# Remodeling a Three-Helix Minibinder Against a DUF1249 Domain

The target is a DUF1249 domain-containing protein from Pseudomonadota.

Target sequence: MYGSETATLIRQQPRNLPALLTMYEGNFLRLMRVIPELDRLDGTVVSRVAGALDLYLSVEERFRYTTTIFLTYHFETEHGLVAEPNARIRVYHDARAVEVLSHCRRRLSHIRGSWRRRHVQELDRRWEPNRFLQKWLGFCRRQGHMFLHCTATPVSSHLPSDRGGSI

Starting binder, the first parent: MKKKFSKRAREILLDVDELFDFIFGGGSNDEVYIALLKWIRKLLKKNPSVFKFFEKDFRELAETGDSPEVSEMAEEILKEFEELLKKEE

Predicted structure:
């Protein structure tokens, strides 16, 4: 119950079907602001902005009406590279909508605002990952991330099984 | 009726909120969480009044016990900003 001003200032989003559909469509627009040339991208590319984490994008599948991508940060640690947070996202081109297929798991034991008693409804299961994407794409845009000029020139589209010598 | 934040303060609030979402929604790597907490502290120093919207998040981290280093840093940040904001009274 605490933190009501934070919820008001950041976002009050009623959880209903029209709002969920609006979120799918809104996330398409947010994604296109970060990846304006998605239809021209292949493999793995990176966006680098001074003072922000590097943002990695991999095009995993491309079909006539859908594209599936993987979006992640990388953190270098003493024990190796950690890829989080991340999301696998399906883009529906004709519907101009996106949805999250999977993302880094949210732990129920660490629920902000102590919402442990709240019932998990079907709408909540669809809502939470896409709200995560909504906020993440906004964050990426505020940091200045954009995948431009990555299509014809990236020479480092190495397969993940290639030596993993990234630092 | 409307709360008016400067554009900069609103962006700091949104960025800090997102960084906490990364911490609470992520895996279990302490070095990642420490890096994110350092970033949060840096942002809040630009506008300390935003801290009050995140006191609960810091307390949850300080009391969780999953990682002593993360909990200790969260507690240090809490004390730092509570003292800073007391000086403004």
């Amino acid at each position: 119950m605490y933190g009501s001003e934070t919820a008001t200032l950041i976002r009050q989003q009623p959880r209903n079907l029209p709002a969920l559909l609006t979120m799918y469509e809104g996330n398409f627009l947010r994604l296109m602001r970060v990846i304006p040339e998605l239809d021209r991208l292949d493999g793995t590319v990176v966006s680098r902005v001074a003072g922000a984490l590097d943002l990695y994008l991999s095009v995993e599948e491309r079909f006539r009406y859908t594209t599936t991508i993987f979006l992640t940060y990388h953190f270098e640690t003493e024990h190796g590279l950690v890829a989080e947070p991340n999301a696998r996202i399906r883009v529906y081109h004709d519907a101009r909508a996106v949805e999250v297929l999977s993302h880094c798991r949210r732990r129920l034991s660490h629920i902000r605002g102590s919402w442990r008693r709240r019932h998990v409804q079907e709408l909540d299961r669809r809502w939470e990952p896409n709200r995560f994407l909504q906020k993440w794409l906004g964050f990426c845009r505020r940091q200045g991330h954009m995948f431009l000029h990555c299509t014809a020139t990236p020479v480092s589209s190495h397969l993940p099984s290639d030596r993993g010598g990234s630092i | 009726m409307k709360k008016k934040f400067s554009k900069r303060a609103r962006e700091i609030l949104l960025d800090v909120d997102e960084l906490f979402d990364f911490i609470f929604g992520g895996g279990s790597n302490d070095e990642v969480y420490i890096a994110l907490l350092k970033w949060i502290r840096k942002l809040l120093k630009k506008n300390p009044s935003v801290f009050k919207f995140f006191e609960k998040d810091f307390r949850e981290l300080a009391e969780t016990g999953d990682s002593p280093e993360v909990s200790e840093m969260a507690e240090e940040i809490l004390k730092e900003f509570e003292e800073l904001l007391k000086k403004e009274e």

Every structure and every binding outcome described here is computed by a model; none has been measured.

## Leu19Val and Gly26Ile

According to the prediction, Leu19Val with Gly26Ile makes the binder better at holding the target. Both positions lie in the binder's helix 1. Residue 19 rests on the target's Phe139 before and after the edit. Gly26 has only slight contact with the target, whereas Ile26 packs against Glu84, Pro85 and Cys104. The added nonpolar surface at 26 probably helps, though the two edits are not separated. This candidate becomes the parent.

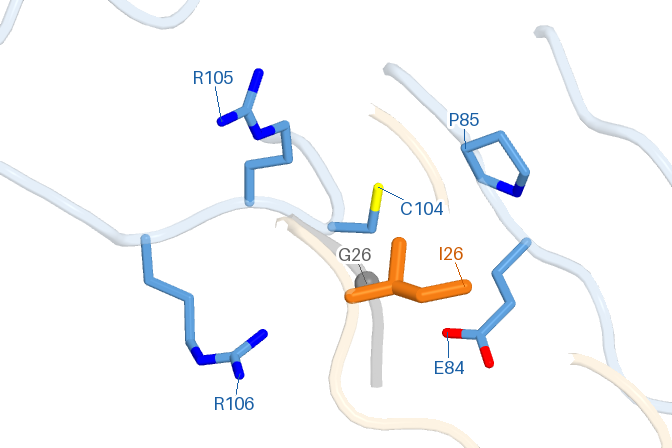
Gly26Ile in close-up, with the old side chain in gray, the new one in orange, and the target's Glu84, Pro85, Cys104, Arg105 and Arg106 in blue. Throughout, dashed lines are the polar contacts of just the one model drawn; the text follows the consensus of the predictions, so the two can differ.

## Asp15Glu, Glu18Asp and Phe53Met

What is modeled in this case is Asp15Glu, Glu18Asp and Phe53Met together, and the trio appears to impair binding to the target severely. In the parent, Asp15 forms a salt bridge with the target's Arg142, Glu18 packs on Lys135 and Phe139, and Phe53 in helix 3 lightly meets Tyr2, Glu5 and Thr6. The candidate has no reliably predicted placement, so its new contacts cannot be read. The acidic edits keep their charge and change only length, so charge loss is not the explanation. The parent stands.

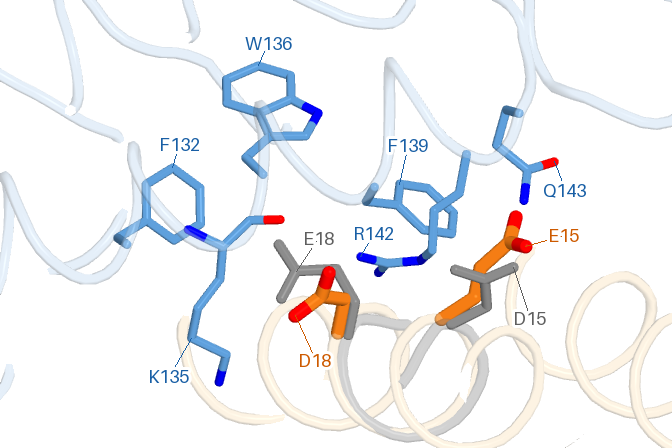
Glu18Asp and Asp15Glu laid onto the earlier design's pose, near the target's Phe132, Lys135, Trp136, Phe139, Arg142 and Gln143.

## Asp21Gln and Glu31His

Consider Asp21Gln with Glu31His. The predicted call: binding is greatly reduced. In the parent, Asp21 on helix 1 makes a salt bridge with the target's Lys135. Glu31, on helix 2, hydrogen-bonds to the backbone of Glu78 despite the like charge nearby. No dependable pose emerges for the candidate. Gln21 has no charge to offer Lys135, which may contribute, but the share of each edit is unknown. The parent is kept.

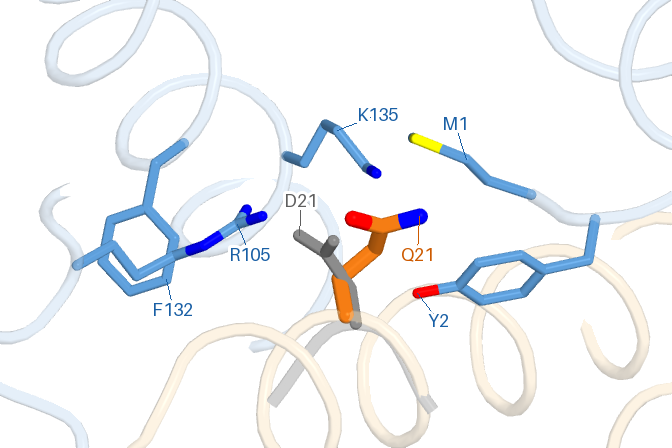
Asp21Gln laid onto the earlier design's pose, with the target's Met1, Tyr2, Arg105, Phe132 and Lys135.

## Glu18Phe and Glu60Tyr

A change is made to the binder: Glu18Phe with Glu60Tyr. The predicted outcome for binding is an improvement. Glu18 packs on the target's Lys135 and Phe139 and hydrogen-bonds to the backbone of Trp136. Phe18 gives up that bond but packs on Phe132, Lys135, Trp136 and Phe139. In helix 3, Glu60 has no lasting contact, while Tyr60 reaches Ile111. An aromatic side chain plausibly suits the largely aromatic surroundings of position 18. This candidate is the new parent.

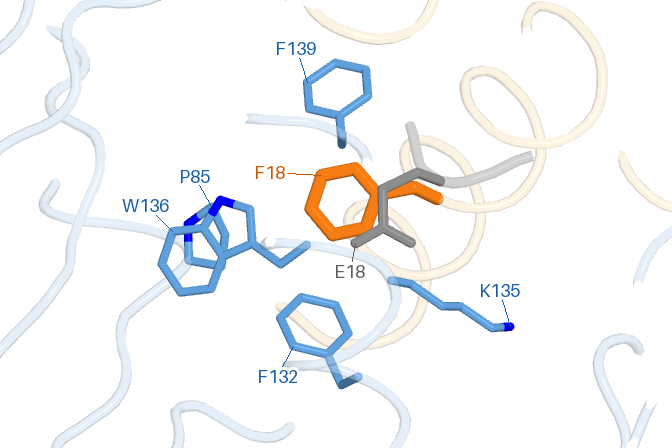
Glu18Phe in close-up, with the target's Pro85, Phe132, Lys135, Trp136 and Phe139.

## Leu36Ala and Tyr60Ala

According to the prediction, Leu36Ala with Tyr60Ala makes the binder no better or worse at holding the target. Leu36 in helix 2 only grazes the target's Phe75, and Ala36 loses even that. Ala60 likewise gives up the packing on Ile111. The modeled pose shifts, and the binder's Phe22 gains Phe132 while losing Tyr73. Both trimmed side chains had few contacts to lose, which fits the flat result. The parent is unchanged.

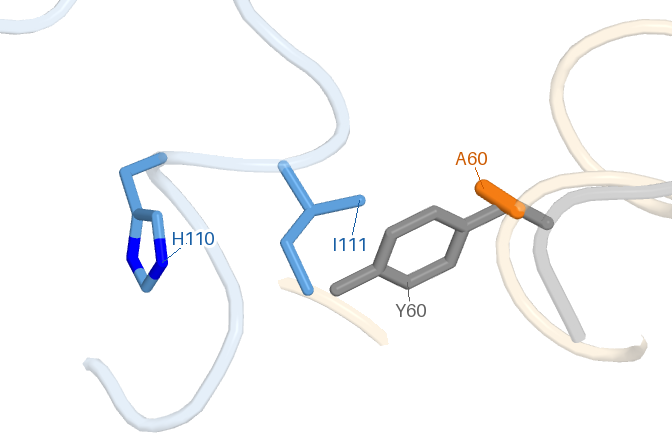
Tyr60Ala in close-up, with the target's His110 and Ile111.

## Phe18Tyr and Val19Ser

What is modeled in this case is Phe18Tyr with Val19Ser, and the pair appears to impair binding to the target severely. Both residues are neighbors on helix 1: Phe18 sits among the target's Phe132, Lys135, Trp136 and Phe139, and Val19 also packs on Phe139. The candidate lacks a pose that can be trusted. Ser19 is smaller and polar, a poor match for an aromatic neighbor, but this pair alone does not show which edit does the harm. The parent remains.

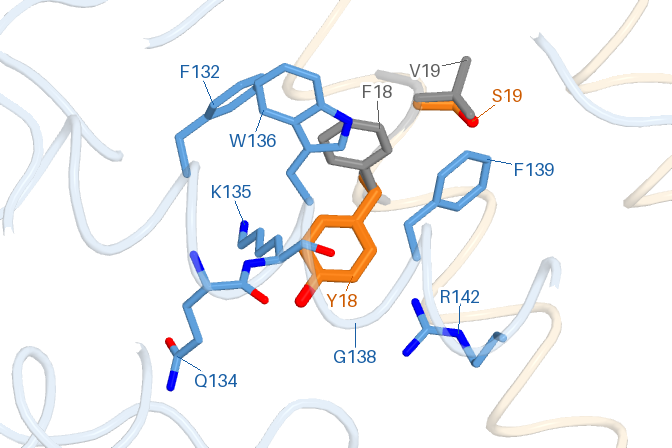
Phe18Tyr and Val19Ser laid onto the earlier design's pose, near the target's Phe132, Gln134, Lys135, Trp136, Gly138, Phe139 and Arg142.

## Arg10Gln, Asp15Ser and Tyr33Gln

Consider Arg10Gln, Asp15Ser and Tyr33Gln. The predicted call: essentially nothing happens to binding. In helix 1, Arg10 hydrogen-bonds to the backbone of the target's Leu9 but lies near the like-charged Arg11; Gln10 packs on Leu9. Ser15 keeps the contact with Phe139 and replaces the salt bridge to Arg142 with a hydrogen bond. In helix 2, Gln33 loses Tyr33's hydrogen bond to Arg106. The partial replacements may offset the losses. The parent does not change.

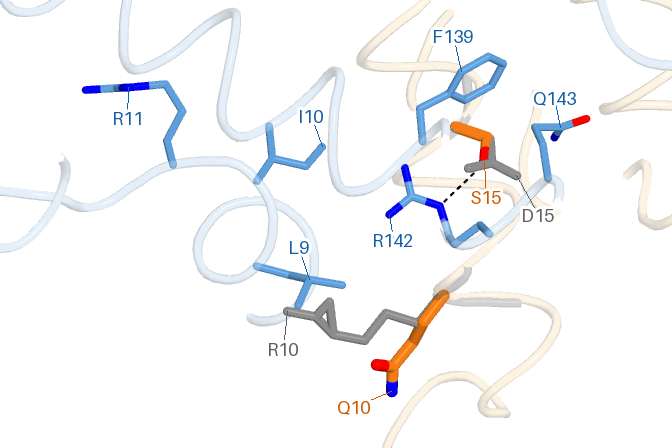
Asp15Ser and Arg10Gln in close-up, with the target's Leu9, Ile10, Arg11, Phe139, Arg142 and Gln143.

## Asp17Gly, Val32Leu and Leu36Ile

A change is made to the binder: Asp17Gly, Val32Leu and Leu36Ile. The predicted outcome for binding is a steep decline. Asp17 on helix 1 forms salt bridges with the target's Arg112 and Lys135, hydrogen-bonds to Tyr2 and packs on Ile10; Gly17 has no lasting contact. In helix 2, Leu32 keeps Phe75 but loses Val82, while Ile36 gains packing on Phe75. Losing the charge at 17 is a likely contributor, though the edits come together. The parent holds.

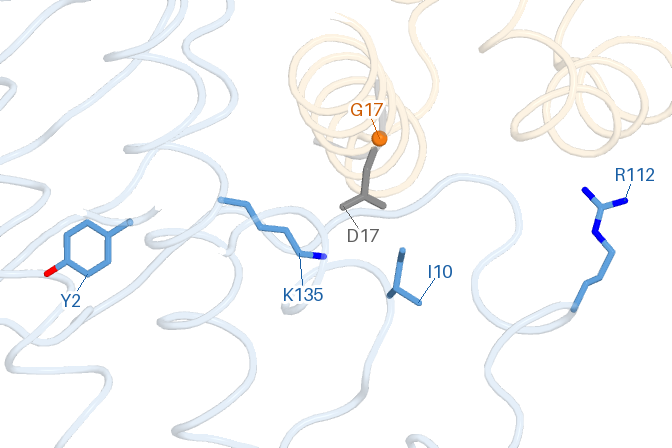
Asp17Gly in close-up, with the target's Tyr2, Ile10, Arg112 and Lys135.

## Asp15Gln, Phe18Glu and Gly27Asn

According to the prediction, Asp15Gln, Phe18Glu and Gly27Asn together make the binder far worse at holding the target. The parent's Asp15 pairs with the target's Arg142, Phe18 packs among Phe132, Lys135, Trp136 and Phe139, and Gly27, in the loop after helix 1, lightly meets Glu84. The candidate's pose is too uncertain to read. Glu18 would bring charge back to a mostly aromatic site, a plausible cost, but the other edits may share the blame. The parent stays.

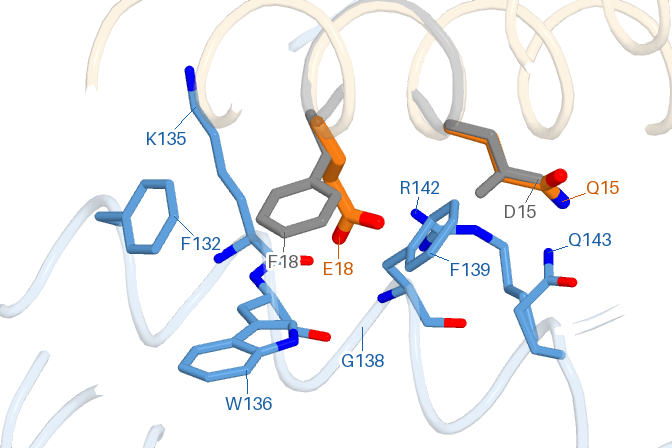
Phe18Glu and Asp15Gln laid onto the earlier design's pose, near the target's Phe132, Lys135, Trp136, Gly138, Phe139, Arg142 and Gln143.

## Phe24Leu, Gly25Asp and Trp39Gln

What is modeled in this case is Phe24Leu, Gly25Asp and Trp39Gln, and the set appears to impair binding to the target. At the end of helix 1, Leu24 keeps Arg112 but loses Ser109 and Ile111, and Asp25 loses Gly25's backbone hydrogen bond with Arg106. In helix 2, Trp39 packs on Ala52, Leu53 and Phe139; Gln39 keeps only Leu53 from that group, adding hydrogen bonds to Gln143 and the backbone of Gly51. The polar gains apparently do not repay the lost nonpolar contact. The parent is retained.

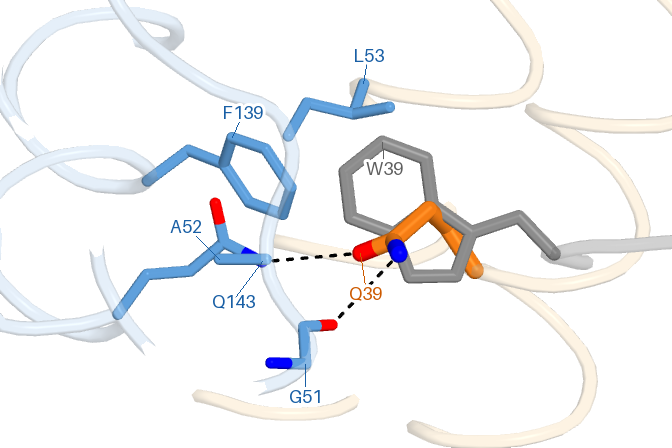
Trp39Gln in close-up, with the target's Gly51, Ala52, Leu53, Phe139 and Gln143.

## Asn29Ser, Val32Arg and Phe53Ile

Consider Asn29Ser, Val32Arg and Phe53Ile. The predicted call: binding is reduced. Loop residue Asn29 touches the target's Thr77 and Val82 only lightly, and Ser29 loses both. In helix 2, Arg32 keeps Phe75, gives up Val82 and gains a salt bridge with Glu84. In helix 3, Ile53 keeps Thr6 but loses Glu5 and Leu9. The new salt bridge evidently does not rescue the set, perhaps because nonpolar contact shrinks at both 32 and 53. The parent is unaltered.

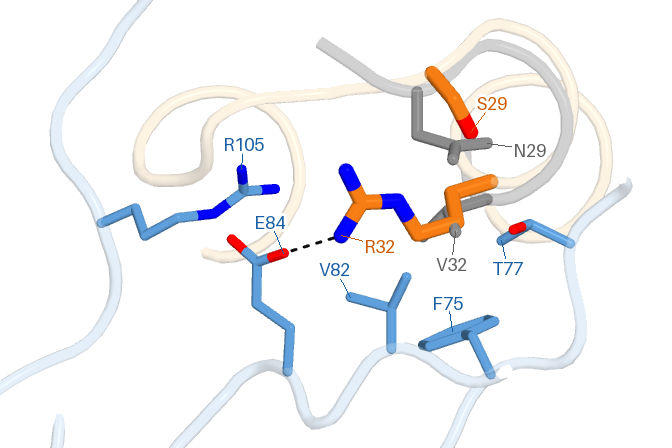
Val32Arg and Asn29Ser in close-up, with the target's Phe75, Thr77, Val82, Glu84 and Arg105.

## Phe18Tyr and Tyr60Leu

A change is made to the binder: Phe18Tyr with Tyr60Leu. The predicted outcome for binding is no real change. Tyr18 keeps all four of Phe18's partners on the target: Phe132, Lys135, Trp136 and Phe139. Leu60 only brushes Ile111 and Arg112. The pose shifts, and Asp17 loses its hydrogen bond to Tyr2. Tyrosine is still aromatic, which fits the result, and this suggests that Ser19 caused much of the trouble when Phe18Tyr was paired with Val19Ser. The parent continues.

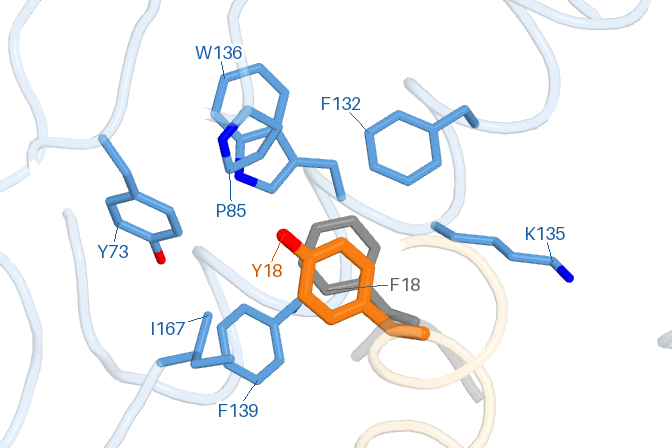
Phe18Tyr in close-up, with the target's Tyr73, Pro85, Phe132, Lys135, Trp136, Phe139 and Ile167.

## Phe53Tyr and Lys56Ser

According to the prediction, Phe53Tyr with Lys56Ser makes the binder no better or worse at holding the target. Both positions lie in helix 3. Phe53 packs on the target's Glu5, Thr6 and Leu9; Tyr53 keeps Thr6 and takes up Tyr2 instead of the others. Lys56 has only marginal contact with Met1 and Ile111, and Ser56 has none that lasts. An aromatic ring is preserved at 53, which may be why little changes. The parent stays in place.

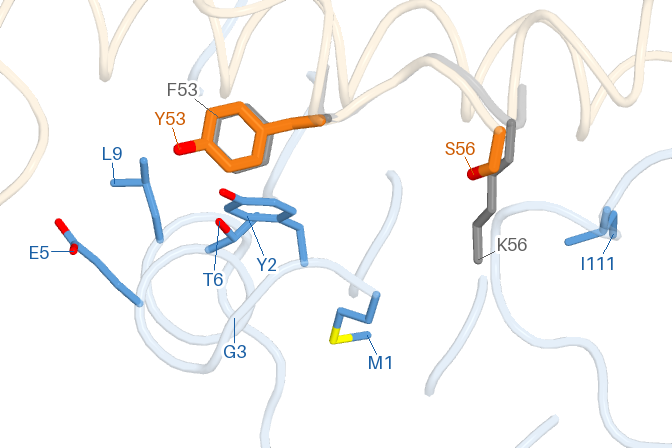
Phe53Tyr and Lys56Ser in close-up, with the target's Met1, Tyr2, Gly3, Glu5, Thr6, Leu9 and Ile111.

## Phe18Val and Asp21Asn

What is modeled in this case is Phe18Val with Asp21Asn, and the pair appears to impair binding to the target. Val18 still packs on the target's Lys135 and Phe139 but no longer on Phe132 or Trp136. Asn21 keeps its packing on Phe132 and loses the salt bridges with Arg112 and Lys135. The binder's Phe22 moves onto Phe132, Trp136 and Phe139, without making up the difference. A smaller side chain and a lost charge are both plausible causes. The parent persists.

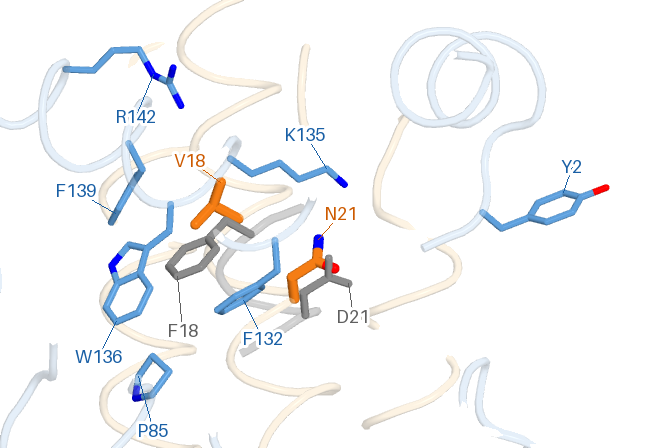
Asp21Asn and Phe18Val in close-up, with the target's Tyr2, Pro85, Phe132, Lys135, Trp136, Phe139 and Arg142.

## Leu14Asp and Asn29Ser

Consider Leu14Asp with Asn29Ser. The predicted call: binding is reduced. Leu14 on helix 1 packs on the target's Arg142, while Asp14 scarcely meets it and forms no salt bridge. Ser29 keeps a light contact with Thr77 and loses Val82. Elsewhere, the binder's Phe5 loses Leu9. An opposite charge near an arginine is evidently not enough by itself, and the lost nonpolar packing may matter more. The parent is preserved.

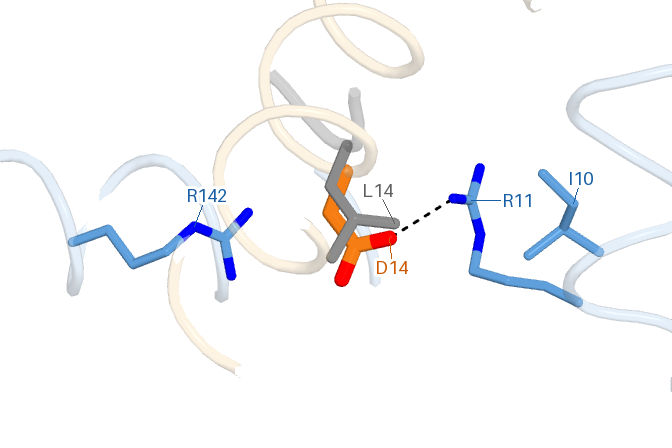
Leu14Asp in close-up, with the target's Ile10, Arg11 and Arg142.

## Val19Leu, Gly25Asn and Ala35Gln

A change is made to the binder: Val19Leu, Gly25Asn and Ala35Gln. The predicted outcome for binding is an improvement. Leu19 packs on the target's Phe139, as Val19 does. Asn25 loses Gly25's backbone hydrogen bond with Arg106. In helix 2, Gln35 keeps Ala35's packing on Phe75 and adds a hydrogen bond to the backbone of Glu76. That bond is a reasonable candidate for the gain, but the three edits are not separated. This candidate becomes the parent.

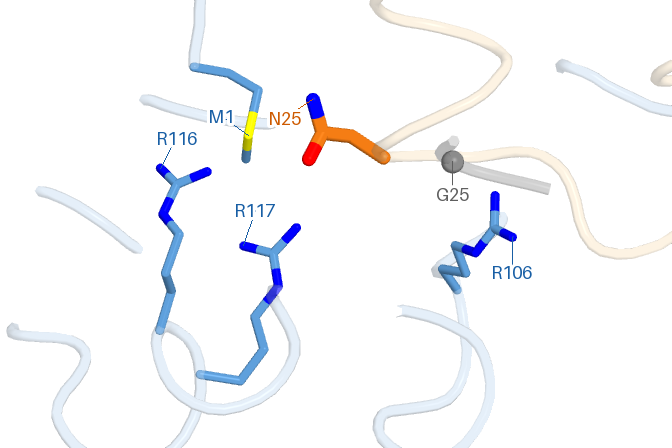
Gly25Asn in close-up, with the target's Met1, Arg106, Arg116 and Arg117.

## Phe18Arg and Val32Trp

According to the prediction, Phe18Arg with Val32Trp makes the binder far worse at holding the target. Arg18 keeps the target's Lys135 and Phe139, loses Phe132 and Trp136, and comes close to the like-charged Arg142. Trp32 packs on Leu53, Tyr73, Phe75 and Pro85, more partners than Val32 has. The pose shifts, and the binder's Glu11 loses Arg142. Positive charge beside Lys135 and Arg142 is a likely problem, although Trp32 may also disturb the fit. The parent is left as it was.

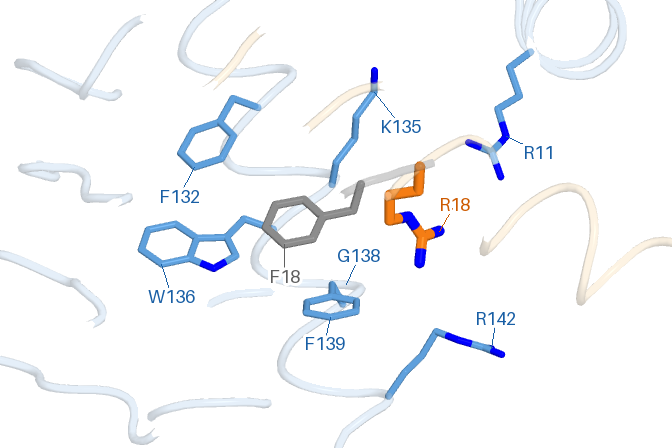
Phe18Arg in close-up, with the target's Arg11, Phe132, Lys135, Trp136, Gly138, Phe139 and Arg142.

## Ser28Asp and Phe53Leu

What is modeled in this case is Ser28Asp with Phe53Leu, and it appears to leave binding to the target essentially unaffected. Ser28, in the loop between helices 1 and 2, hydrogen-bonds to the target's Glu84 through both backbone and side chain; Asp28 only skims it. Leu53 loses Phe53's packing on Glu5 and Leu9 and its backbone hydrogen bond to Thr6. The contacts suggest a loss, so they do not explain the flat result. The parent remains the best design.

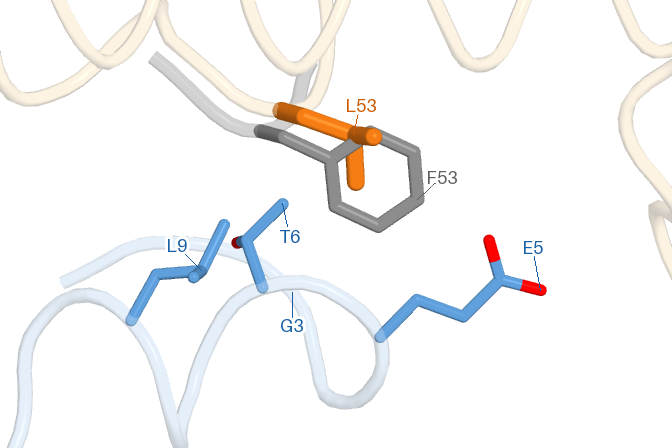
Phe53Leu in close-up, with the target's Gly3, Glu5, Thr6 and Leu9.

## The Best Design

The best design differs from the starting binder by Glu18Phe, Gly25Asn, Gly26Ile, Ala35Gln and Glu60Tyr, and is predicted to bind far better.

Best binder: MKKKFSKRAREILLDVDFLFDFIFNIGSNDEVYIQLLKWIRKLLKKNPSVFKFFEKDFRYLAETGDSPEVSEMAEEILKEFEELLKKEE

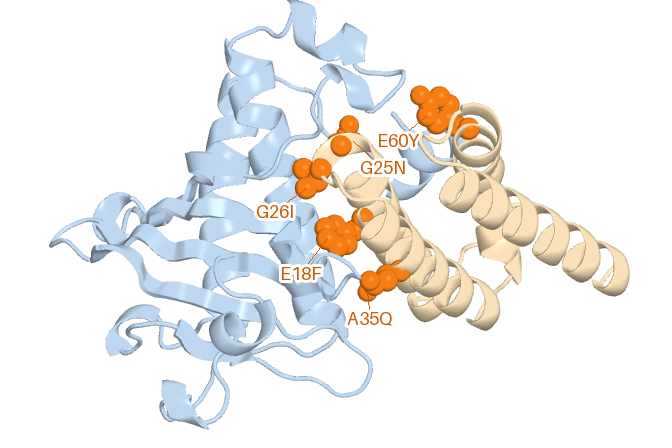
The whole final complex, with the target in pale blue, the binder in pale orange, and the side chains that differ from the start as orange spheres.

## What This Target Wants from a Binder

The predictions favor a helix 1 that combines nonpolar and acidic side chains. Position 18 carries much of the interface: it favors an aromatic residue, Phe or Tyr, against the target's Phe132, Lys135, Trp136 and Phe139. Candidates with Val, Glu or Arg there fare worse, always alongside other edits. Position 19 accepts Leu or Val against Phe139, while Ser is suspect. Ile26 adds nonpolar contact near Pro85 and Cys104.

Acidic residues at 17 and 21 suit the target's Lys135, and losing either charge accompanies weaker predicted binding, though never in isolation. Position 15 is more forgiving, since Ser passes in one combination.

In helix 2, Val32 suits Phe75 and Val82; Leu, Arg and Trp all appear in losing combinations. Gln35 can pack on Phe75 and reach the backbone of Glu76, and Trp39 looks preferable to Gln. Positions 36 and 60 seem to tolerate trimming, and 53 accepts Tyr or Leu in the combinations tried.

What to avoid, on these predictions, is positive charge facing Lys135 and Arg142, polar replacements at nonpolar contacts, and the assumption that one new salt bridge or hydrogen bond will repay lost packing.